# Nanobody substitutions against a DUF1257 domain-containing protein

The target is a DUF1257 domain-containing protein from an Acidobacteriaceae bacterium.

Target sequence: MSKYDQFATIMKDESLLVSALQDLGHTVEVHREGIPIRGYWTEAIAPEPVHIVIRAATLGTSYASDIGFTRLPDGTYRVHVNDMDREYGPAWLGRVQQRYKERATVQMAQRKGYIFRGREVIQTERGEQVKLLFGTR

Starting nanobody, numbered sequentially along the chain: QVQLQESGGGLVQPGGSLRLSCAASGSVSSIIAMGWYRQPPGKQREWVATITSKGKILYADSVKGRFAISRDNAKNTVYLQMNDLKPEDTAVYYCNAMLKMDDSWGQGTQVTVSS

Modelled complex:
């Protein structure tokens, strides 16, 4: 009945991904050898070990399942989310990827000598947009 | 509710082999997976291998191709065949039973790989 769905991503940087998850309020574990994860409602175990984990107990809802990210040989992360956890589907993953991209942009700008000054969320006709603010001092 | 008893640890030379066993008793029908973790000296416990009640097998990258996990359902026992052992495999090995909401752990068995 319950199973883990898998989503491909373009995210490759562990520190940026962990930071993006923490920005969304998650408690994150890193397991360099990997670790199996389980769903709450069934004997479902994700089909492969995961290297970044959000434990069900930290998700704030009863009966949530573990969420995991597997580092693939090409360096990208694959996401494992139980299909019974509707709060943690494509929309949630979109927010993770957006925060990841924002942090990647800040990091690149800082390497070029810019100073990060702040983050603004702007409402537009097409929804929320994020403006990243930089300076030279 | 579930009790686990490990055996088979010991001292072995590099390149050698050992077979660990873990017998489960108690509420064994509640077990969804069994596996092995290890704690090297001075390091945190790390995952090694898991076999699910449905027979799916997962390995940590560092042991893939050298270790083999298997299960004897009649005895409620899992085994870890460890081949081509290296000094880095030195650790206390813990059996783990994954239950729906929590885990059960064995007491640990020492494996030492030394010349």
């Amino acid at each position: 009945m319950s199973k883990y769905d898998q989503f491909a991503t373009i995210m490759k940087d562990e520190s940026l991904l962990v930071s993006a998850l923490q920005d969304l309020g998650h408690t994150v574990e890193v397991h360099r050898e990997g670790i199996p994860i389980r769903g709450y409602w069934t004997e479902a175990i994700a089909p492969e070990p995961v290297h970044i984990v959000i434990r069900a107990a930290t998700l704030g809802t009863s009966y949530a399942s573990d969420i995991g990210f597997t580092r693939l040989p090409d360096g990208t992360y694959r996401v494992h989310v139980n299909d019974m956890d509707r709060e943690y589907g494509p929309a949630w993953l979109g927010r993770v990827q957006q925060r990841y991209k924002e942090r990647a942009t800040v990091q690149m700008a800082q390497r070029k000598g810019y100073i990060f000054r702040g983050r603004e969320v702007i409402q537009t006709e097409r929804g929320e947009q994020v403006k990243l603010l930089f300076g030279t001092r | 509710q579930v009790q686990l008893q490990e055996s088979g640890g010991g001292l072995v030379q590099p390149g050698g082999s050992l077979r660990l066993s873990c017998a489960a008793s108690g509420s064994v029908s509640s077990i969804i997976a069994m596996g092995w973790y290890r704690q090297p000296p001075g390091k945190q416990r790390e995952w090694v291998a898991t076999i699910t009640s449905k027979g799916k097998i997962l390995y940590a990258d560092s042991v893939k191709g050298r270790f083999a996990i298997s299960r004897d359902n009649a005895k409620n026992t899992v085994y870890l065949q460890m081949n081509d052992l290296k000094p880095e495999d030195t650790a206390v090995y813990y059996c783990n039973a994954m239950l729906k909401m929590d885990d059960s752990w064995g007491q640990g068995t020492q494996v030492t790989v030394s010349s």

All structures here are models, and the effects on binding are computed estimates that no experiment has tested.

1. What happens when D103E lengthens an acidic side chain in the nanobody's CDR3 loop? Predicted affinity is far lower. In the starting design, Asp103 forms a salt bridge with target Arg38, but with glutamate the model cannot place the nanobody reliably. The charge is unchanged, so the extra methylene group may disturb the local geometry. The starting design remains the incumbent, the best so far and the basis for the next candidate.

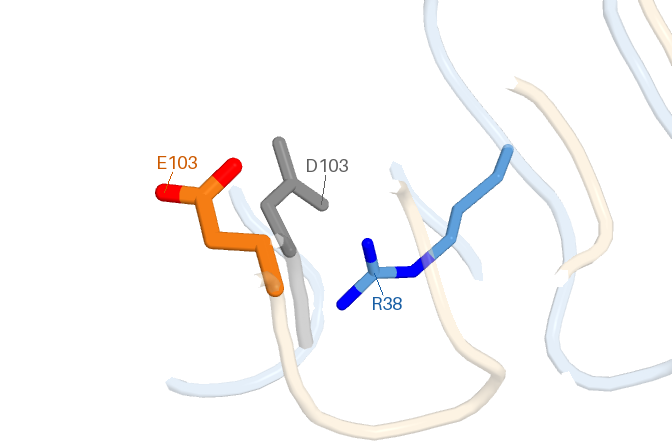
Close-up of D103E and target Arg38, with the old side chain gray, the new one orange and the target residue blue. In every panel, a dashed line is a polar contact in that particular model; the text follows the consensus of the predictions, so the two can differ.

2. What if D103G removes that side chain altogether? This candidate is also predicted to bind far worse, and it is dropped. Glycine has no carboxylate to offer target Arg38, and no dependable complex emerges. Losing the charge, loosening the backbone or both could be responsible.

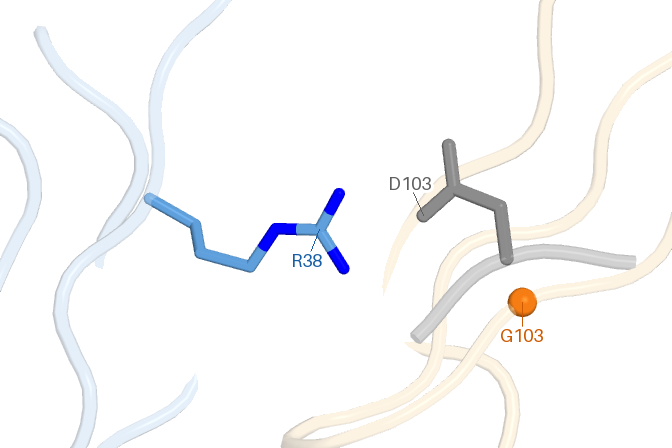
D103G beside target Arg38, with the variant laid onto the incumbent's pose.

3. How do I32D, I57L and M101K fare together? They are predicted to impair binding severely and are discarded. In the incumbent, CDR1 Ile32 rests against target Arg38 and Glu43, CDR3 Met101 lies against target Tyr40, and CDR2 Ile57 has no persistent partner. The candidate's placement is uncertain. Two nonpolar contact residues become charged, and the new aspartate might be repelled by target Glu43, but the individual effects cannot be separated.

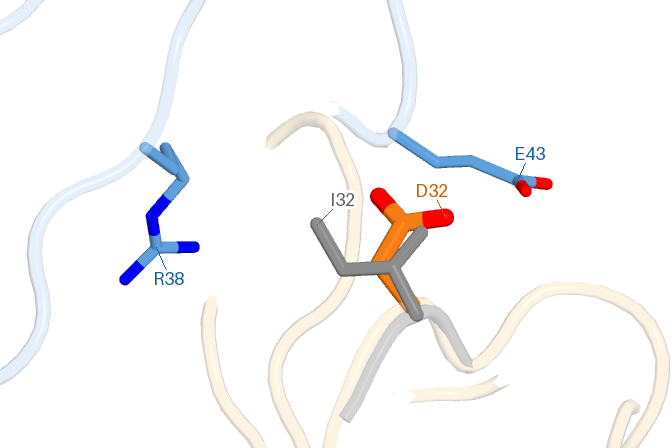
I32D with target Arg38 and Glu43, superimposed on the incumbent's pose.

4. Does rewriting a stretch of CDR3 with M101W, D102Y and D103Q change the prediction? Yes, the candidate is much less likely to bind, by the model, and the incumbent stays. Originally, Met101 touches target Tyr40, while target Arg38 meets both the backbone of Asp102 and the charge of Asp103. The variant has no trustworthy pose. Neutral glutamine cannot form a salt bridge, though the two bulky rings could also contribute.

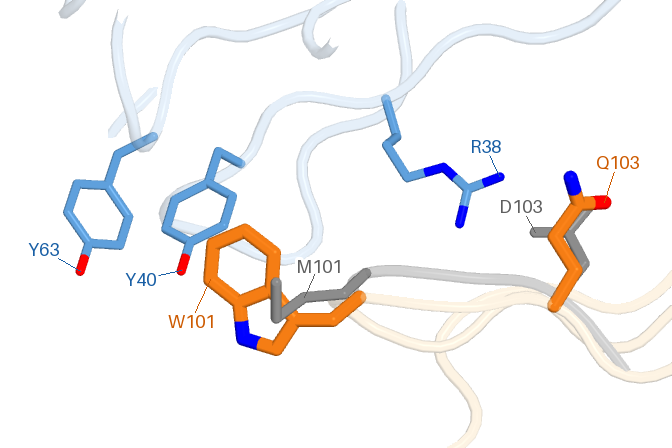
M101W and D103Q on the incumbent's pose, with target Arg38, Tyr40 and Tyr63.

5. What does M98Y do at the base of CDR3? It makes predicted affinity far lower, so methionine stays. Nanobody Met98 nestles against target Pro36, Arg38 and Ile45, whereas the tyrosine variant finds no convincing fit. A flexible methionine can probably follow this uneven surface in a way that a broad, rigid ring cannot.

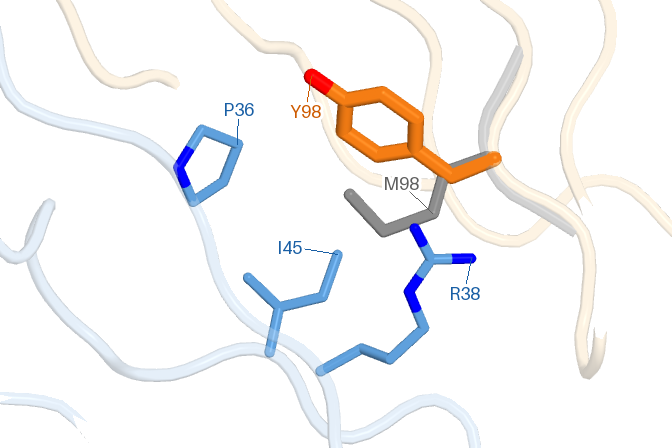
M98Y overlaid on the incumbent's pose, among target Pro36, Arg38 and Ile45.

6. How does a positive charge in CDR2, from L58R, affect the design? The substitution is predicted to impair binding greatly and is not kept. Nanobody Leu58 lies against target Glu48, which might seem a natural partner for arginine, yet the model no longer settles on a complex. The surrounding target loop is rich in proline and other nonpolar residues, and may suit a compact hydrophobic side chain better.

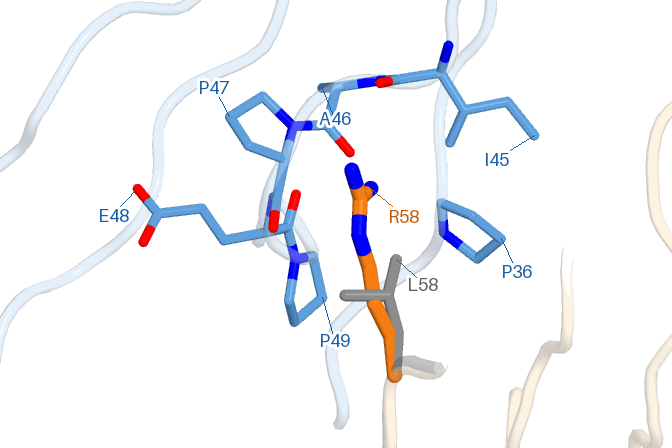
L58R on the incumbent's pose, with target Pro36 and the stretch from Ile45 to Pro49.

7. What about a negative charge in the same loop, from S53E? Predicted affinity is about the same, and the incumbent stands. Nanobody Ser53 only grazes target Glu43, and the new glutamate has no lasting contact. Nanobody Ile32 also loses its contact with target Arg38. Position 53 seems peripheral enough for an acid to stay clear of the target's like charge.

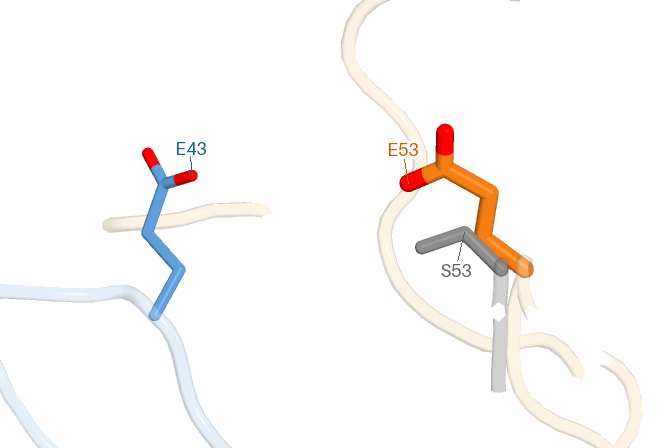
Close-up of S53E with target Glu43.

8. Does an aromatic ring from L99Y make a difference in CDR3? The candidate is predicted to bind about as well as the incumbent, which keeps its leucine. Both residues hydrogen-bond to target Arg38 through the nanobody backbone. That bond does not use the side chain, which probably explains the tolerance.

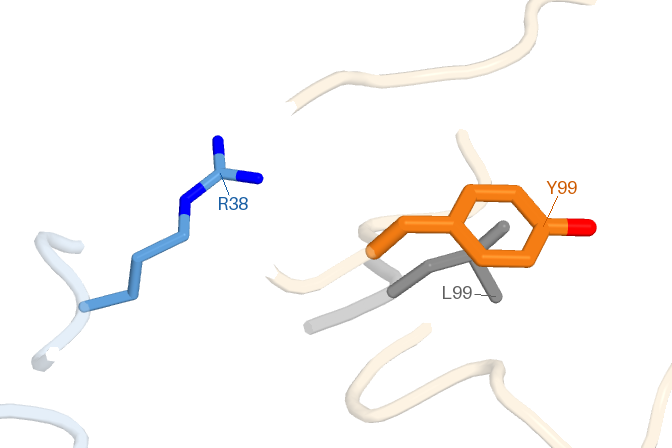
Close-up of L99Y with target Arg38.

9. What follows when A33P, Y59D and M101Y alter all three CDRs? Predicted affinity is higher, and this candidate becomes the incumbent, carrying all three forward. Where Ala33 only brushes target Ile45, Pro33 sits against target Thr42. Nanobody position 59 has no steady partner before or after. Tyr101 trades the methionine's contact with target Tyr40 for a glancing one with target Arg38. Elsewhere, nanobody Leu58 reaches target Ile45, Met98 reaches target Ile37, and Lys100 hydrogen-bonds to target Tyr40. Meanwhile, Ile32 loses its contact with target Arg38, and target Glu33 loses its contact with Ala60 and a hydrogen bond from Ser62. The nanobody may be seated a little differently, but no single substitution can take the credit.

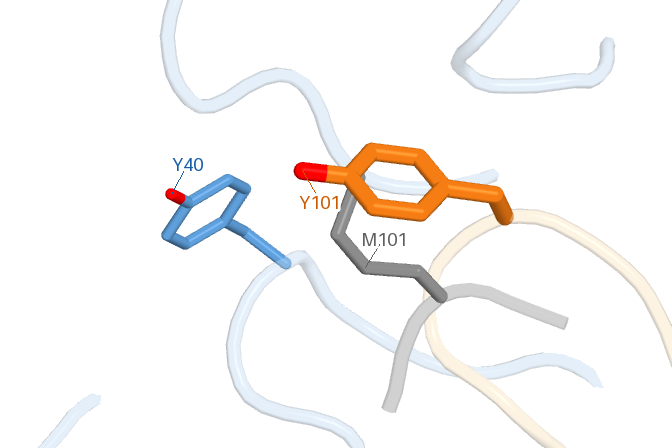
Close-up of M101Y with target Tyr40.

10. How does this incumbent respond when K100Q exchanges a charge for a neutral amide? The substitution is predicted to improve binding and joins the incumbent. Nanobody Lys100 already leans on target Tyr40 and hydrogen-bonds to it. Gln100 keeps the close contact and bonds to that residue's backbone, while nanobody Tyr101 now settles against target Tyr40 too. An amide can both donate and accept hydrogen bonds, which may suit this piece of backbone and help position the neighboring ring.

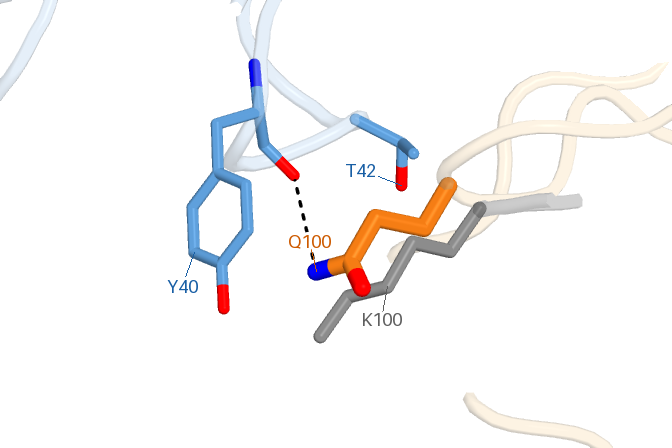
Close-up of K100Q with target Tyr40 and Thr42.

11. What is the effect of placing proline in CDR2 with K54P? The nanobody is predicted to bind far worse, so lysine is retained. Lys54 only skims target Glu43, Pro54 has no regular partner, and framework Trp47 gains a contact with target Gly34. These small changes do not explain so large a loss. Proline may force an unsuitable shape on the loop.

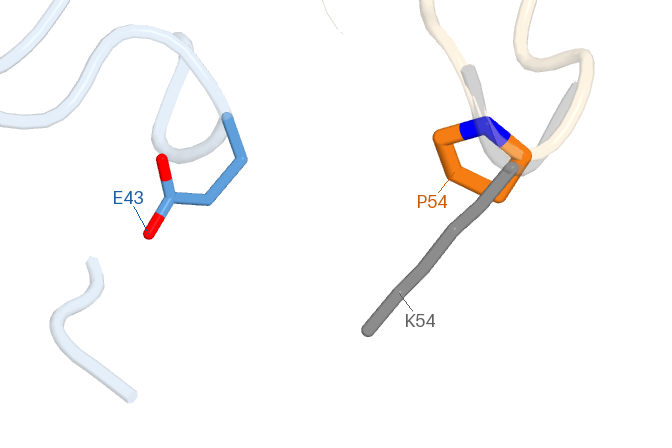
Close-up of K54P with target Glu43.

12. Where do T50Y, Y101F and D103N take the design? Predicted affinity is far lower, and none is kept. In the incumbent, Thr50 touches target Pro36, Tyr101 lies against target Tyr40, Ala56 and Ala57, and Asp103 pairs with target Arg38. The variant's contacts are too uncertain to read. Crowding from the larger Tyr50 and the missing charge at nanobody position 103 are both plausible causes.

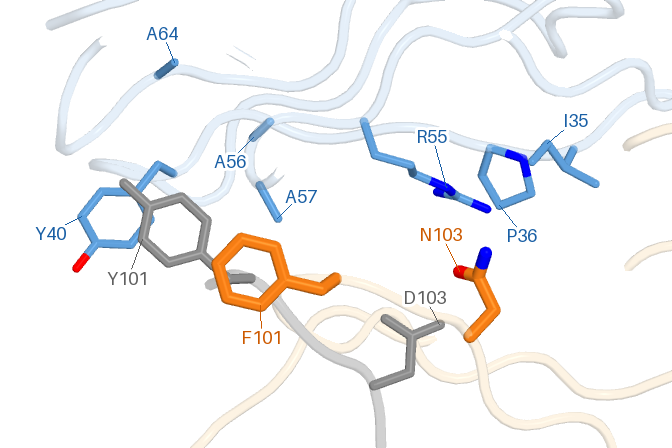
Y101F and D103N, with target residues including Tyr40, Ala56 and Ala57.

13. What comes of changing consecutive CDR3 residues with L99G, Q100K and Y101T? By the model, the candidate is about as likely to bind, and the incumbent holds. Gly99 has only a faint contact with target Arg38 in place of the backbone hydrogen bond. Lys100 touches target Tyr40 without glutamine's bond, and Thr101 scarcely reaches it. Even the salt bridge from nanobody Asp103 disappears. In possible compensation, Pro33 moves from target Thr42 to target Arg38 and Glu43, and nanobody Thr52 also meets that glutamate. The bridge itself thus appears dispensable in this arrangement, although the aspartate is still present.

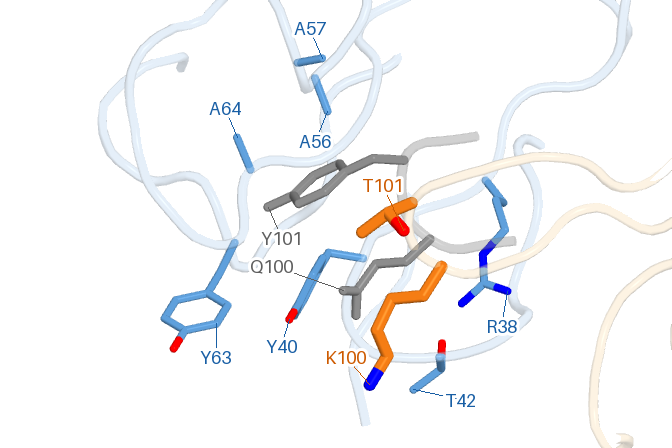
Y101T and Q100K, with target residues including Arg38, Tyr40 and Thr42.

14. What if P33A and Q100K restore two starting residues while Y101K adds a lysine? The combination is predicted to impair binding and is set aside. Pro33 presses against target Thr42 and Ile45, whereas alanine just brushes the latter. Both lysines touch target Tyr40, but the hydrogen bond to its backbone and the contacts with target Ala56 and Ala57 are gone. Nanobody Leu58 and Met98 lose target Ile45 and Ile37, respectively, while framework Tyr37, Glu46 and Trp47 gain contacts along target Glu33 to Ile35. This suggests a drift back toward the starting arrangement.

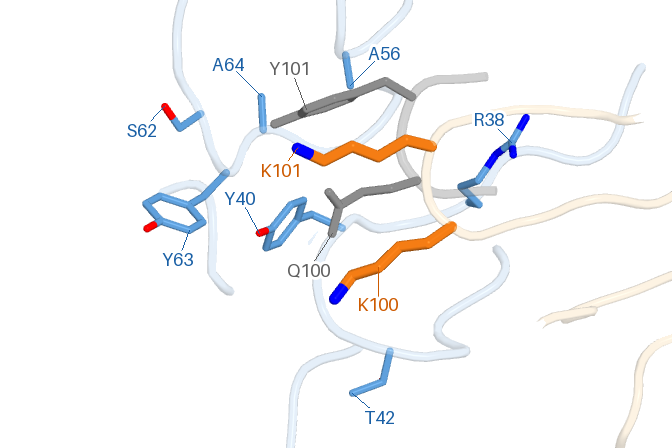
Y101K and Q100K, with target residues including Arg38, Tyr40 and Ala56.

15. How does a candidate with P33G, Y101F and D103V compare? It is far less likely to bind, by the model, and the incumbent is unchanged. No reliable pose shows what becomes of Pro33's contacts with target Thr42 and Ile45, or of Tyr101's around target Tyr40. Phenylalanine preserves the ring, but glycine removes proline's rigidity and valine cannot pair with target Arg38. Any of the three may contribute.

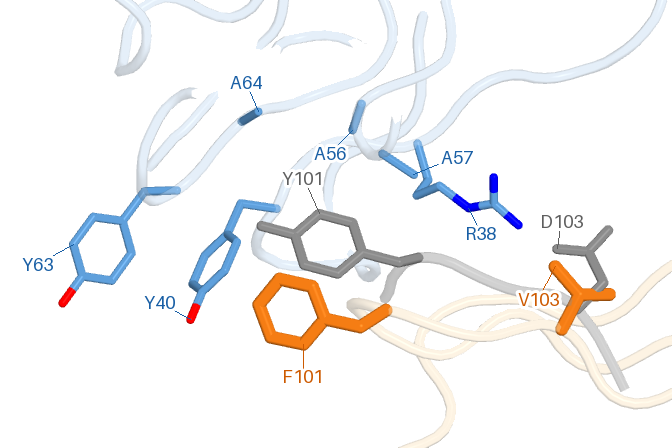
Y101F and D103V on the incumbent's pose, with target residues including Arg38, Tyr40, Ala56 and Ala57.

16. What do T52R, Y101H and D103L do in combination? They are predicted to impair binding heavily and are rejected. The incumbent's small Thr52 touches target Ile45, a nonpolar partner that may not accommodate arginine. Histidine offers target Tyr40 a smaller, more polar ring, and leucine offers target Arg38 no charge. Because the variant cannot be placed with confidence, these explanations remain inferences.

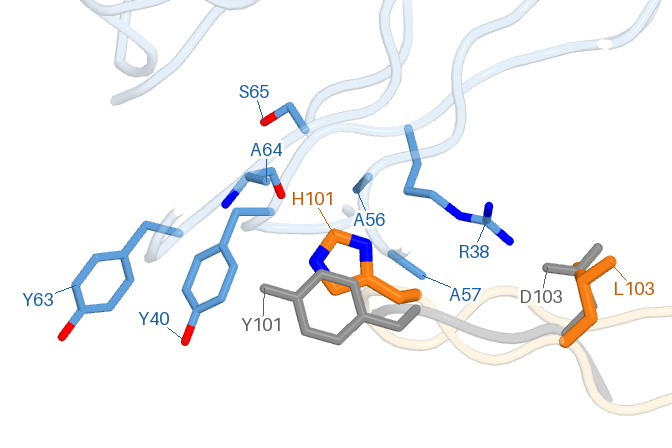
Y101H and D103L overlaid on the incumbent's pose, with target residues including Arg38, Tyr40, Ala56 and Ala57.

17. How do the larger side chains of P33R, Q100F and D103Y fare? Predicted affinity is far lower, leaving the incumbent in place. A long cation replaces the proline beside target Thr42 and Ile45, phenylalanine lacks the amide that bonds to target Tyr40, and tyrosine removes the charge facing target Arg38. The model gives no clear binding arrangement, so added bulk and lost polar contacts are both possible reasons.

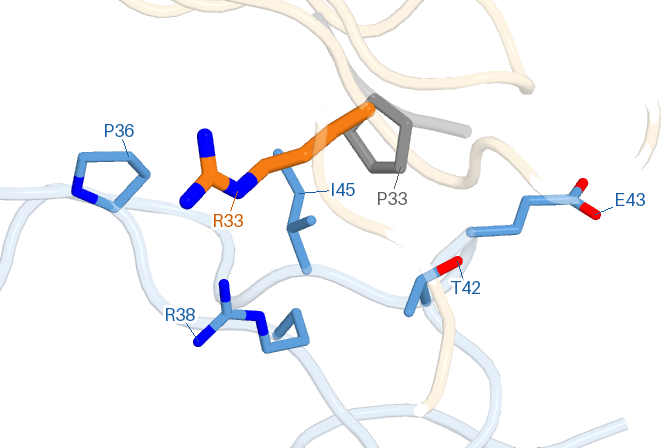
P33R on the incumbent's pose, with target Pro36, Arg38, Thr42, Glu43 and Ile45.

The best design overall is candidate 10, which carries A33P, Y59D, K100Q and M101Y. It is predicted to bind better than the starting nanobody, and its interface is modeled with confidence.

Final sequence: QVQLQESGGGLVQPGGSLRLSCAASGSVSSIIPMGWYRQPPGKQREWVATITSKGKILDADSVKGRFAISRDNAKNTVYLQMNDLKPEDTAVYYCNAMLQYDDSWGQGTQVTVSS

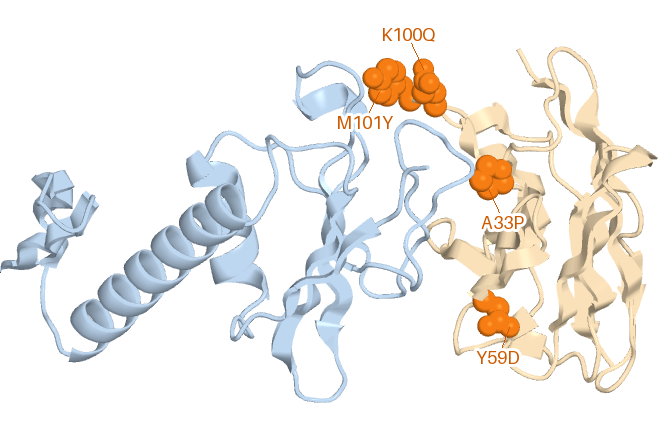
The whole final complex, with the target pale blue, the nanobody pale orange and the side chains that differ from the start as orange spheres.

The predictions favor a binder that covers the target loop from Ile35 to Pro49, with CDR3 gathered around target Arg38 and Tyr40. Opposite the arginine, they favor aspartate at nanobody position 103. Every candidate that replaces it is predicted to bind far worse, even with glutamate, although one that keeps it tolerates losing the salt bridge. At target Tyr40, nanobody Gln100 is preferred to lysine, the only gain traced to a single substitution. Nanobody Tyr101 extends that patch to target Ala56 and Ala57, but its own contribution is not isolated. Nanobody position 99 bonds through its backbone and accepts leucine or tyrosine.

Along the target's prolines and isoleucines, the favored design uses mostly uncharged side chains: flexible Met98, hydrophobic Leu58, compact Pro33, small Thr50 and Thr52, and framework Trp47. Of these, only Met98 and Leu58 are tested by single substitutions. The predictions argue against tyrosine at nanobody position 98, arginine at 58 despite the nearby target acid, and proline at 54, where loop shape may matter more than direct contact.